Engineer: The target is the tail assembly chaperone E/41/14-like protein: MANLLKGEVPLILSDKREFTLVFDMDALIEAEGVYRKPMHVMAADASAGFMGATRAMLFGALQAHHPGVSLKDVSEMLKGDTLAITEALTKALDQSMPPPAKASAGGKAAVAPRPGRTSGANGAKRSSTRTASGG

The starting design is a 63-residue minibinder: MSKKLKREMIEIMKEEISKIEEPSDELLELYEKTLDWIEDDSVDDSPVLFAFLKFMLLIAKKR

The predicted pose of the binder on its target:
């Protein structure tokens, strides 16, 4: 069974097969190896709905616990379970992200202090939240 | 992480978020945090890459 404290995330397919995903640096390297493009290009392709990129990411995430799984096997998994796969990949990435900036002052989740936002989000006012229609 | 890669990641994220007409609060929060982490030299590079990947997958879920 997957252990979330170790960054392992369960993936259960509609046919009841169970897999354990880990998206660490080894997973990323494996994904780049089969996709043969840099990770930021692979990510852009995934965001555009290119299933080859999603397949590569899932392949990478499977290697730690399922090294015998081939790209063909992963393609078959994607045919029927795309939503479950995307959810599990998202959770596995979540386990490897930086911890959220947490407000230890006051004991509640604080909004990020303004310094990070002013230095890193100069052009990203909340203009895309209300009536933004830049679709 | 190279300055070129940082810039490309930021540009990709800005372009993708601009295509979403009503992004969820989760997506916007991840967007802002990831931009901050990319520019923050005190944050390790690997976790920032994973945050970027999660953001891009959330974009993909909108189809």
């Amino acid at each position: 069974m997957a252990n979330l404290l170790k960054g392992e995330v369960p993936l259960i397919l509609s046919d009841k097969r169970e897999f354990t995903l880990v998206f660490d640096m080894d997973a990323l390297i494996e994904a780049e190896g089969v996709y043969r493009k840099p990770m930021h290009v692979m990510a852009a392709d995934a965001s555009a709905g290119f299933m080859g990129a999603t397949r590569a990411m899932l392949f990478g995430a499977l290697q730690a616990h399922h090294p015998g799984v081939s790209l063909k096997d992963v393609s078959e998994m994607l045919k029927g379970d795309t939503l479950a796969i995307t959810e599990a990949l998202t959770k596995a990435l979540d386990q490897s992200m930086p911890p959220p900036a947490k407000a230890s002052a006051g004991g509640k989740a604080a909004v990020a202090p303004r310094p990070g936002r002013t230095s890193g989000a100069n052009g990203a006012k909340r203009s895309s939240t209300r009536t933004a229609s830049g679709g | 992480m190279s300055k070129k890669l940082k810039r490309e990641m930021i540009e990709i994220m800005k372009e993708e978020i601009s295509k979403i007409e009503e992004p969820s609060d989760e997506l916007l929060e991840l967007y802002e945090k990831t931009l901050d982490w990319i520019e923050d030299d005190s944050v390790d590079d690997s976790p920032v890459l994973f945050a970027f990947l999660k953001f891009m997958l959330l974009i993909a879920k909108k189809r």

How does it sit?

Analyst: Its third helix provides most of the interface. Binder Phe50, Leu53 and Leu57 cover a hydrophobic surface that includes target Phe23, Met57, Leu89 and Leu93. The first helix meets target His40, and the second reaches target Met97 and Pro98. These structures, and every verdict on whether binding rises, falls or holds, are computed rather than measured.

Engineer: The first trial is Glu32Asp+Trp37Tyr, in the second helix. Glu32 has no consistent target contact, while Trp37 rests on target Met97 and Pro98. What happens?

Analyst: The variant is expected to be a weaker binder. Tyr37 keeps only target Pro98, and binder Ile12 loses target His40. The smaller ring may cover this patch less well, though the two replacements cannot be separated.

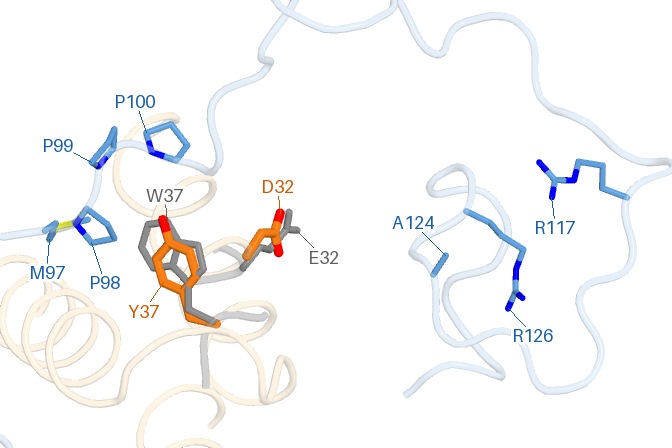
Trp37Tyr and Glu32Asp with target Met97 and Pro98, showing old side chains in gray, new ones in orange and target residues in blue. The close-ups each come from a single predicted structure, whose polar contacts are dashed; the description keeps to bonds found in a majority of the models.

Engineer: What about Pro47Phe+Lys54Tyr, in the third helix? Pro47 touches target Met97 and Pro98. Lys54 lies along target Thr90, Leu93 and Met97 and forms a salt bridge with Asp94.

Analyst: The pair is predicted to be severely damaging, and no reliable binding arrangement emerges. Losing the charge pairing could contribute, but there are no trustworthy contacts to check.

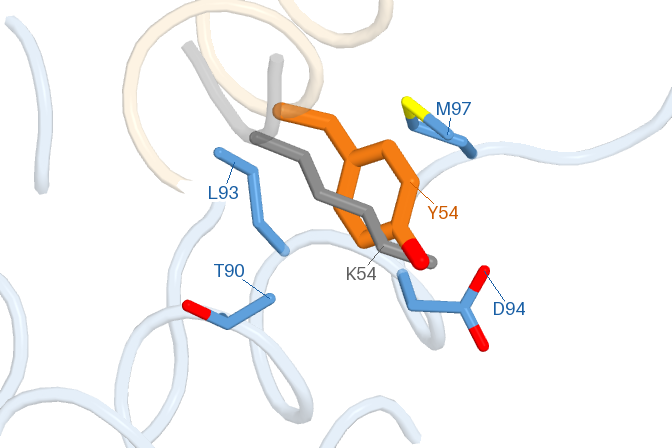
Lys54Tyr with target Thr90, Leu93, Asp94 and Met97.

Engineer: Near that helix's end, binder Lys61 touches target Thr86. How does Lys61Ile fare?

Analyst: It is predicted to be advantageous and becomes the baseline, the design that further replacements build on. Ile61 keeps target Thr86 and adds Leu83, while binder Leu57 gains target Thr86 and Thr90. A branched hydrocarbon probably suits the target leucine better than a charged side chain does.

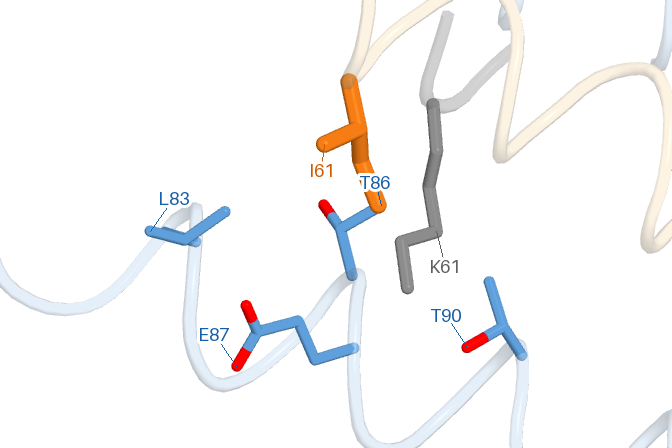
Lys61Ile with target Leu83, Thr86, Glu87 and Thr90.

Engineer: Next is Lys54Phe+Met56Tyr. Lys54 pairs with target Asp94, and Met56, on the same binder helix, covers target Ala43, Ala44 and Ser47.

Analyst: This is expected to be a much weaker binder, with no dependable placement on the target. The salt bridge cannot form, and two rigid rings may be hard to accommodate, but either replacement could be responsible.

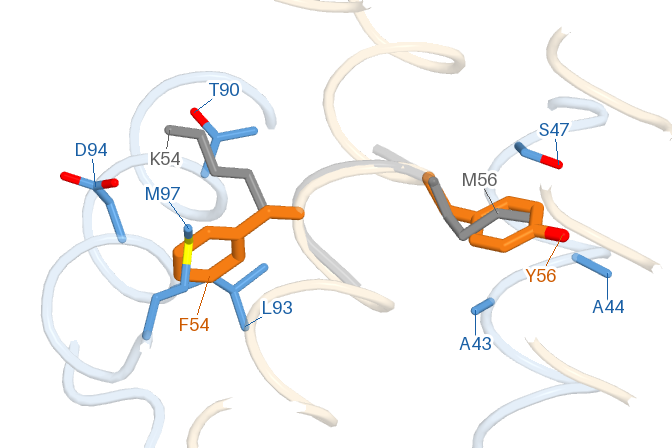
Lys54Phe+Met56Tyr laid onto the earlier design's pose, with target Ala43, Ser47, Leu93 and Asp94.

Engineer: And Pro47Tyr alone, where the proline meets target Met97 and Pro98?

Analyst: On this baseline it is predicted to be very damaging. Tyr47 keeps both partners and reaches target Pro99 and Pro100. However, binder Leu30 and Trp37 lose target Met97, and binder Glu8 no longer packs against target His40. The cost may lie in how the rest of this particular design settles around the ring.

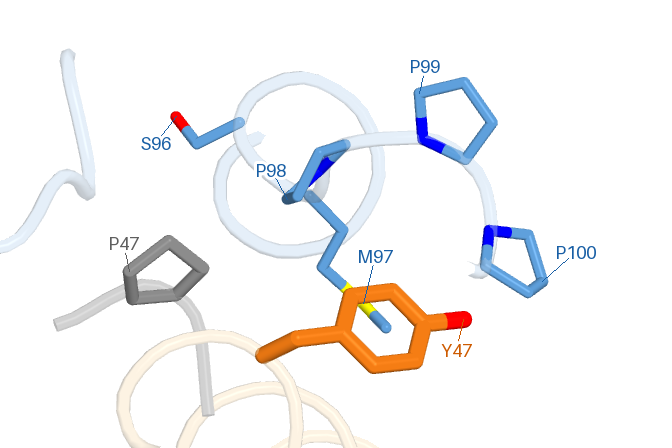
Pro47Tyr with the target stretch from Ser96 to Pro100.

Engineer: Binder Leu57, in the third helix, sits against target Met57, Thr86, Leu89 and Thr90. What does Leu57His do?

Analyst: The result is expected to be a far weaker binder. His57 hydrogen-bonds to target Thr90 and the backbone of Thr86, but leaves target Met57. Binder Phe50 and Leu53 also lose some packing. The new polar bonds apparently do not repay the disturbed hydrophobic fit.

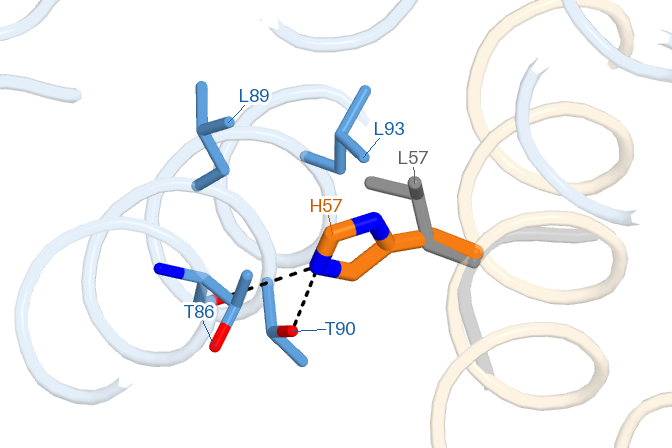
Leu57His, with the old binder laid onto the new pose, beside target Thr86, Leu89, Thr90 and Leu93.

Engineer: Consider Leu53Met+Lys54Tyr. Leu53 nestles mid-helix among target Phe23, Met39, Ala43, Met57 and Leu93, and Lys54 has its salt bridge to target Asp94.

Analyst: Together they are predicted to be highly damaging. Met53 retains the leucine's partners and adds target Leu28. Tyr54 touches target Thr90, Asp94 and Pro99, but gives up the salt bridge along with Leu93 and Met97. That suggests the lysine matters, without isolating it.

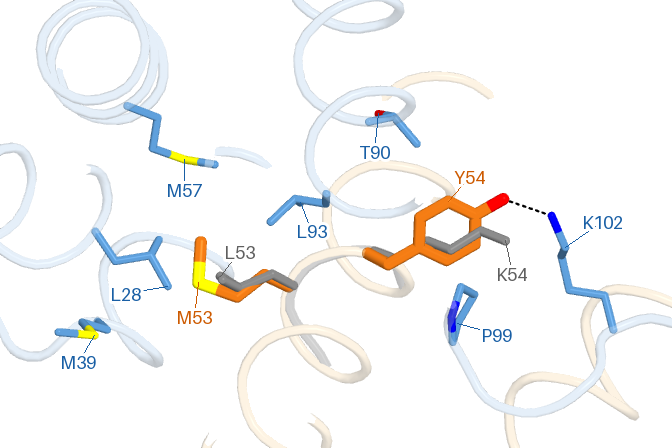
Leu53Met+Lys54Tyr, with the old binder laid onto the new pose, beside target Leu28, Met39, Thr90 and Pro99.

Engineer: Early in the third helix, binder Ser46 only grazes target Met25. What about Ser46Lys?

Analyst: That is expected to give a weaker binder. Lys46 now lies against target Met25, and binder Phe50 gains target Met97, so the contacts do not explain the decline.

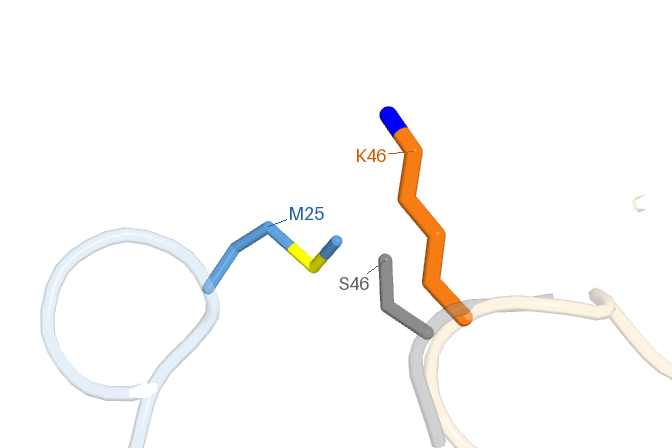
Ser46Lys with target Met25.

Engineer: How about Leu53Gln, at the leucine surrounded by target Phe23, Met39, Ala43, Met57 and Leu93?

Analyst: It is predicted to be severely damaging, and the complex cannot be modelled with confidence. Burying a polar amide among these oily side chains would probably strip away its water without supplying hydrogen-bond partners.

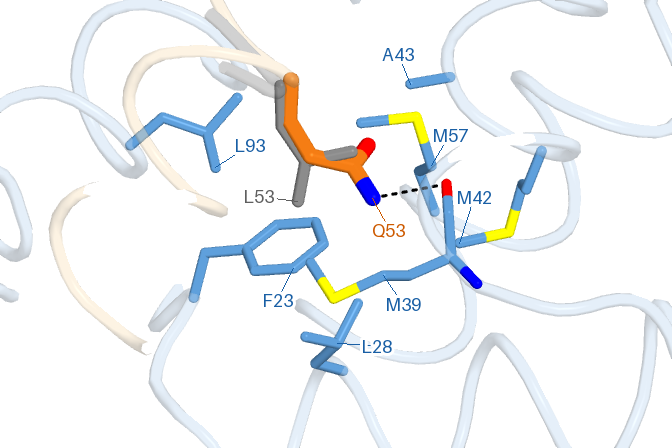
Leu53Gln with target Phe23, Met39, Met57 and Leu93.

Engineer: The next trial is Ser18Gly+Ala60Phe. Ser18, in the first helix, has no lasting target contact. Ala60, in the third, touches target Ser47.

Analyst: This is expected to be a stronger binder, and both replacements join Lys61Ile in the baseline. Phe60 keeps target Ser47 and extends to Gly49, Met51, Thr82 and Thr86, while Gly18 stays out of the interface. The ring plausibly covers surface that alanine cannot reach, although its effect is not tested alone.

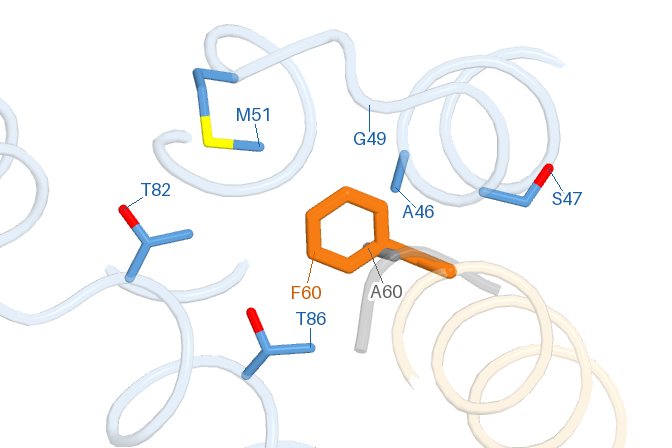
Ala60Phe with target Ser47, Gly49, Met51, Thr82 and Thr86.

Engineer: What of Leu49Ala+Leu57Tyr, both in the third helix? Leu49 now touches target Met39, and Leu57 meets target Met57, Thr86, Leu89 and Thr90.

Analyst: The combination is predicted to be very damaging. Ala49 hardly reaches target Met39. Tyr57 hydrogen-bonds to target Thr54 and trades Leu89 and Thr90 for Ala46 and Leu93. Binder Leu53 loses target Phe23, and binder Ile61 loses target Leu83. The larger ring may displace its neighbours, though the alanine could also contribute.

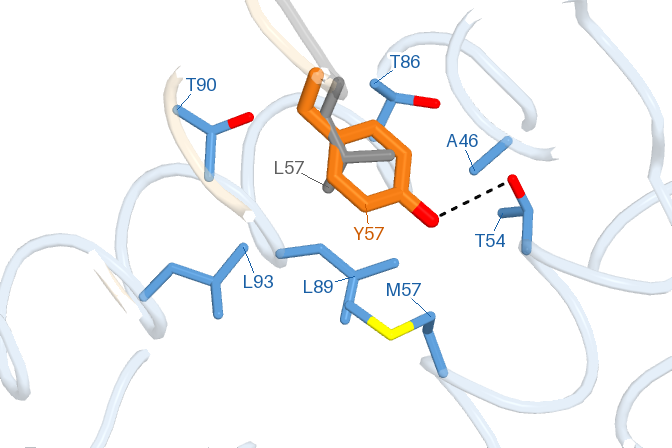
Leu57Tyr with target Ala46, Thr54, Met57 and Leu93.

Engineer: Then Leu49Lys+Arg63Asn? Leu49 lies on target Met39, and Arg63, at the binder's tip, just brushes target Ser47.

Analyst: This pair is predicted to be advantageous, and both enter the baseline. Lys49 still touches target Met39, presumably through its hydrocarbon stem, and Asn63 has no stable partner. The contacts offer no clear reason for the gain.

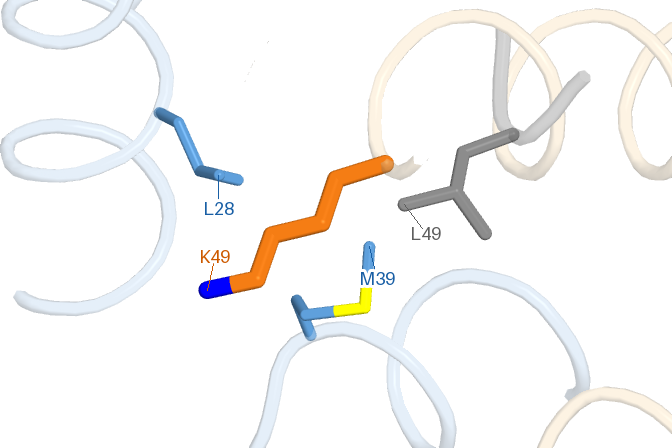
Leu49Lys with target Leu28 and Met39.

Engineer: Take Glu39Ser+Ile61Val. Binder Glu39, in the second helix, makes no regular target contact, while Ile61 now meets target Leu83, Thr86 and Glu87.

Analyst: The variant is expected to be a weaker binder. Ser39 remains off the interface, and Val61 keeps target Thr86 and Glu87 but loses Leu83. Valine may simply be too short, which fits the earlier gain from isoleucine, though an effect of Ser39 cannot be excluded.

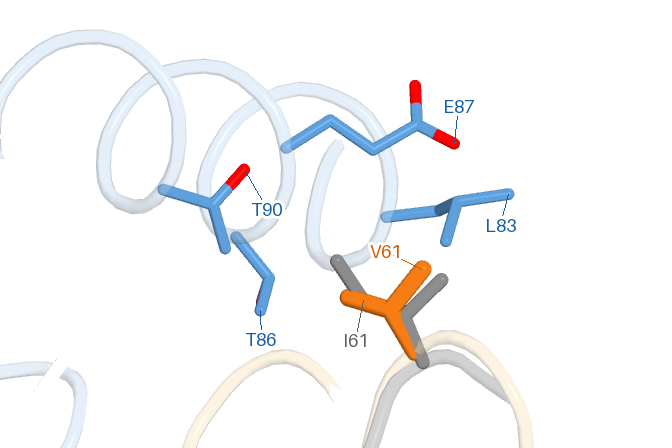
Ile61Val with target Leu83, Thr86 and Glu87.

Engineer: What happens with Ile20Val+Leu53Ile? Ile20 is in a binder loop with no persistent target contact, and Leu53 occupies the patch around target Phe23, Met39 and Leu93.

Analyst: It is predicted to be strongly damaging, leaving no credible bound arrangement. Both replacements are chemically modest, and without contacts the cause stays open.

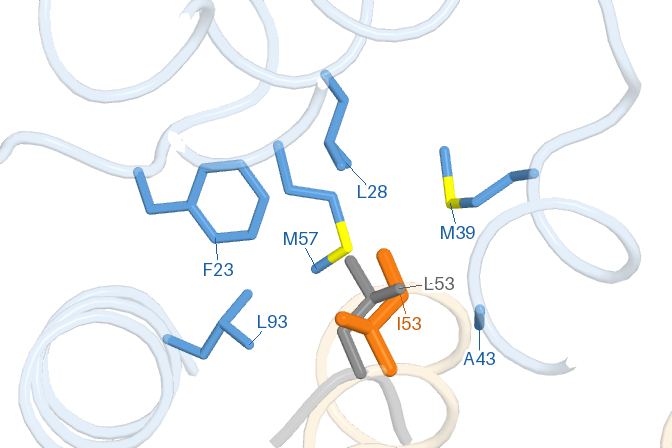
Leu53Ile with target Phe23, Met39, Ala43 and Leu93.

Engineer: Binder Val48, in the third helix, makes only glancing contact with target Pro98. How does Val48Arg do?

Analyst: It is expected to be a much weaker binder, and its position on the target is uncertain. A long, charged side chain might upset the binder's own packing, but that is conjecture.

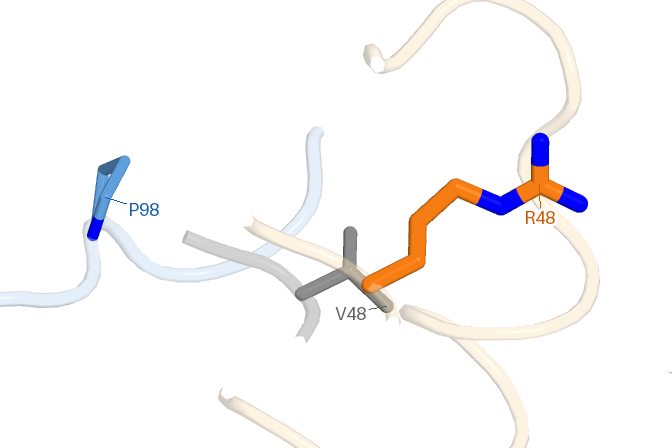
Val48Arg with target Pro98.

Engineer: And Pro47Tyr+Leu53Ile? Pro47 still rests on target Met97 and Pro98, and Leu53 on target Phe23, Met39, Ala43, Met57 and Leu93.

Analyst: The pair is predicted to be tolerated, about level with the baseline, which stays unchanged. Tyr47 keeps the proline's partners. Ile53 loses target Phe23 and Ala43 but gains Leu28, which binder Lys49 also reaches. Each replacement appears in an earlier, much poorer variant, so their effects seem to depend on the surrounding sequence.

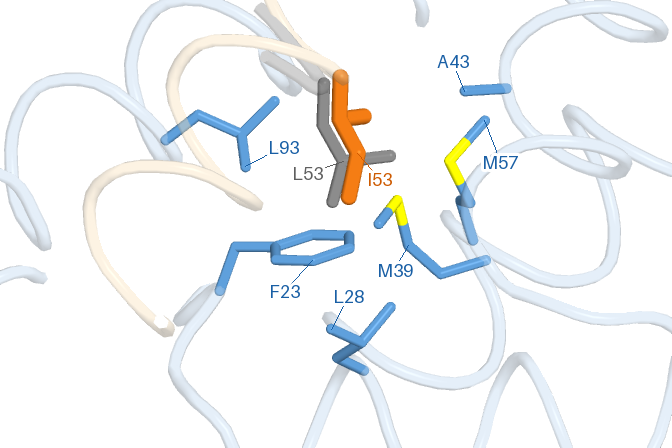
Leu53Ile with target Leu28, Met39, Met57 and Leu93.

Engineer: Which design comes out best overall?

Analyst: The one carrying Ser18Gly+Leu49Lys+Ala60Phe+Lys61Ile+Arg63Asn. It has a confidently modelled interface and is expected to be a far stronger binder than the start: MSKKLKREMIEIMKEEIGKIEEPSDELLELYEKTLDWIEDDSVDDSPVKFAFLKFMLLIFIKN

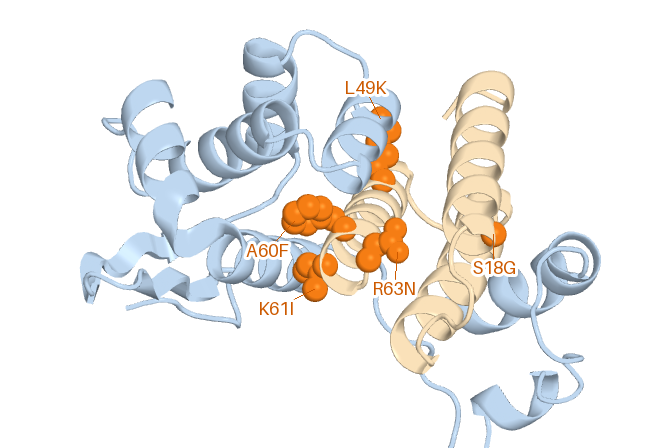
The whole final complex, with the target pale blue, the binder pale orange and side chains that differ from the start as orange spheres.

Engineer: So what does this target want from a binder?

Analyst: The predictions favor a helix with a well-fitted hydrophobic face. Binder Phe50, Leu53 and Leu57 cover the surface around target Phe23, Met57, Leu89 and Leu93, with binder Phe52 and Met56 alongside at target Ala43. Binder Trp37 and Pro47 hold target Met97 and Pro98. At the helix's far end, the predictions favor an isoleucine at binder position 61 that reaches target Leu83, and probably an aromatic ring at 60. Binder position 49 can carry lysine, and Lys54 seems worth keeping opposite target Asp94, although it is never replaced alone.

They disfavor polar side chains at binder positions 53 and 57, even where new hydrogen bonds form, as well as arginine at 48 and lysine at 46. Aromatic rings at 54 appear only in much poorer variants, while tyrosine at 47 and isoleucine at 53 are risky and depend on context. Added contacts look most useful when the existing hydrophobic packing stays in place.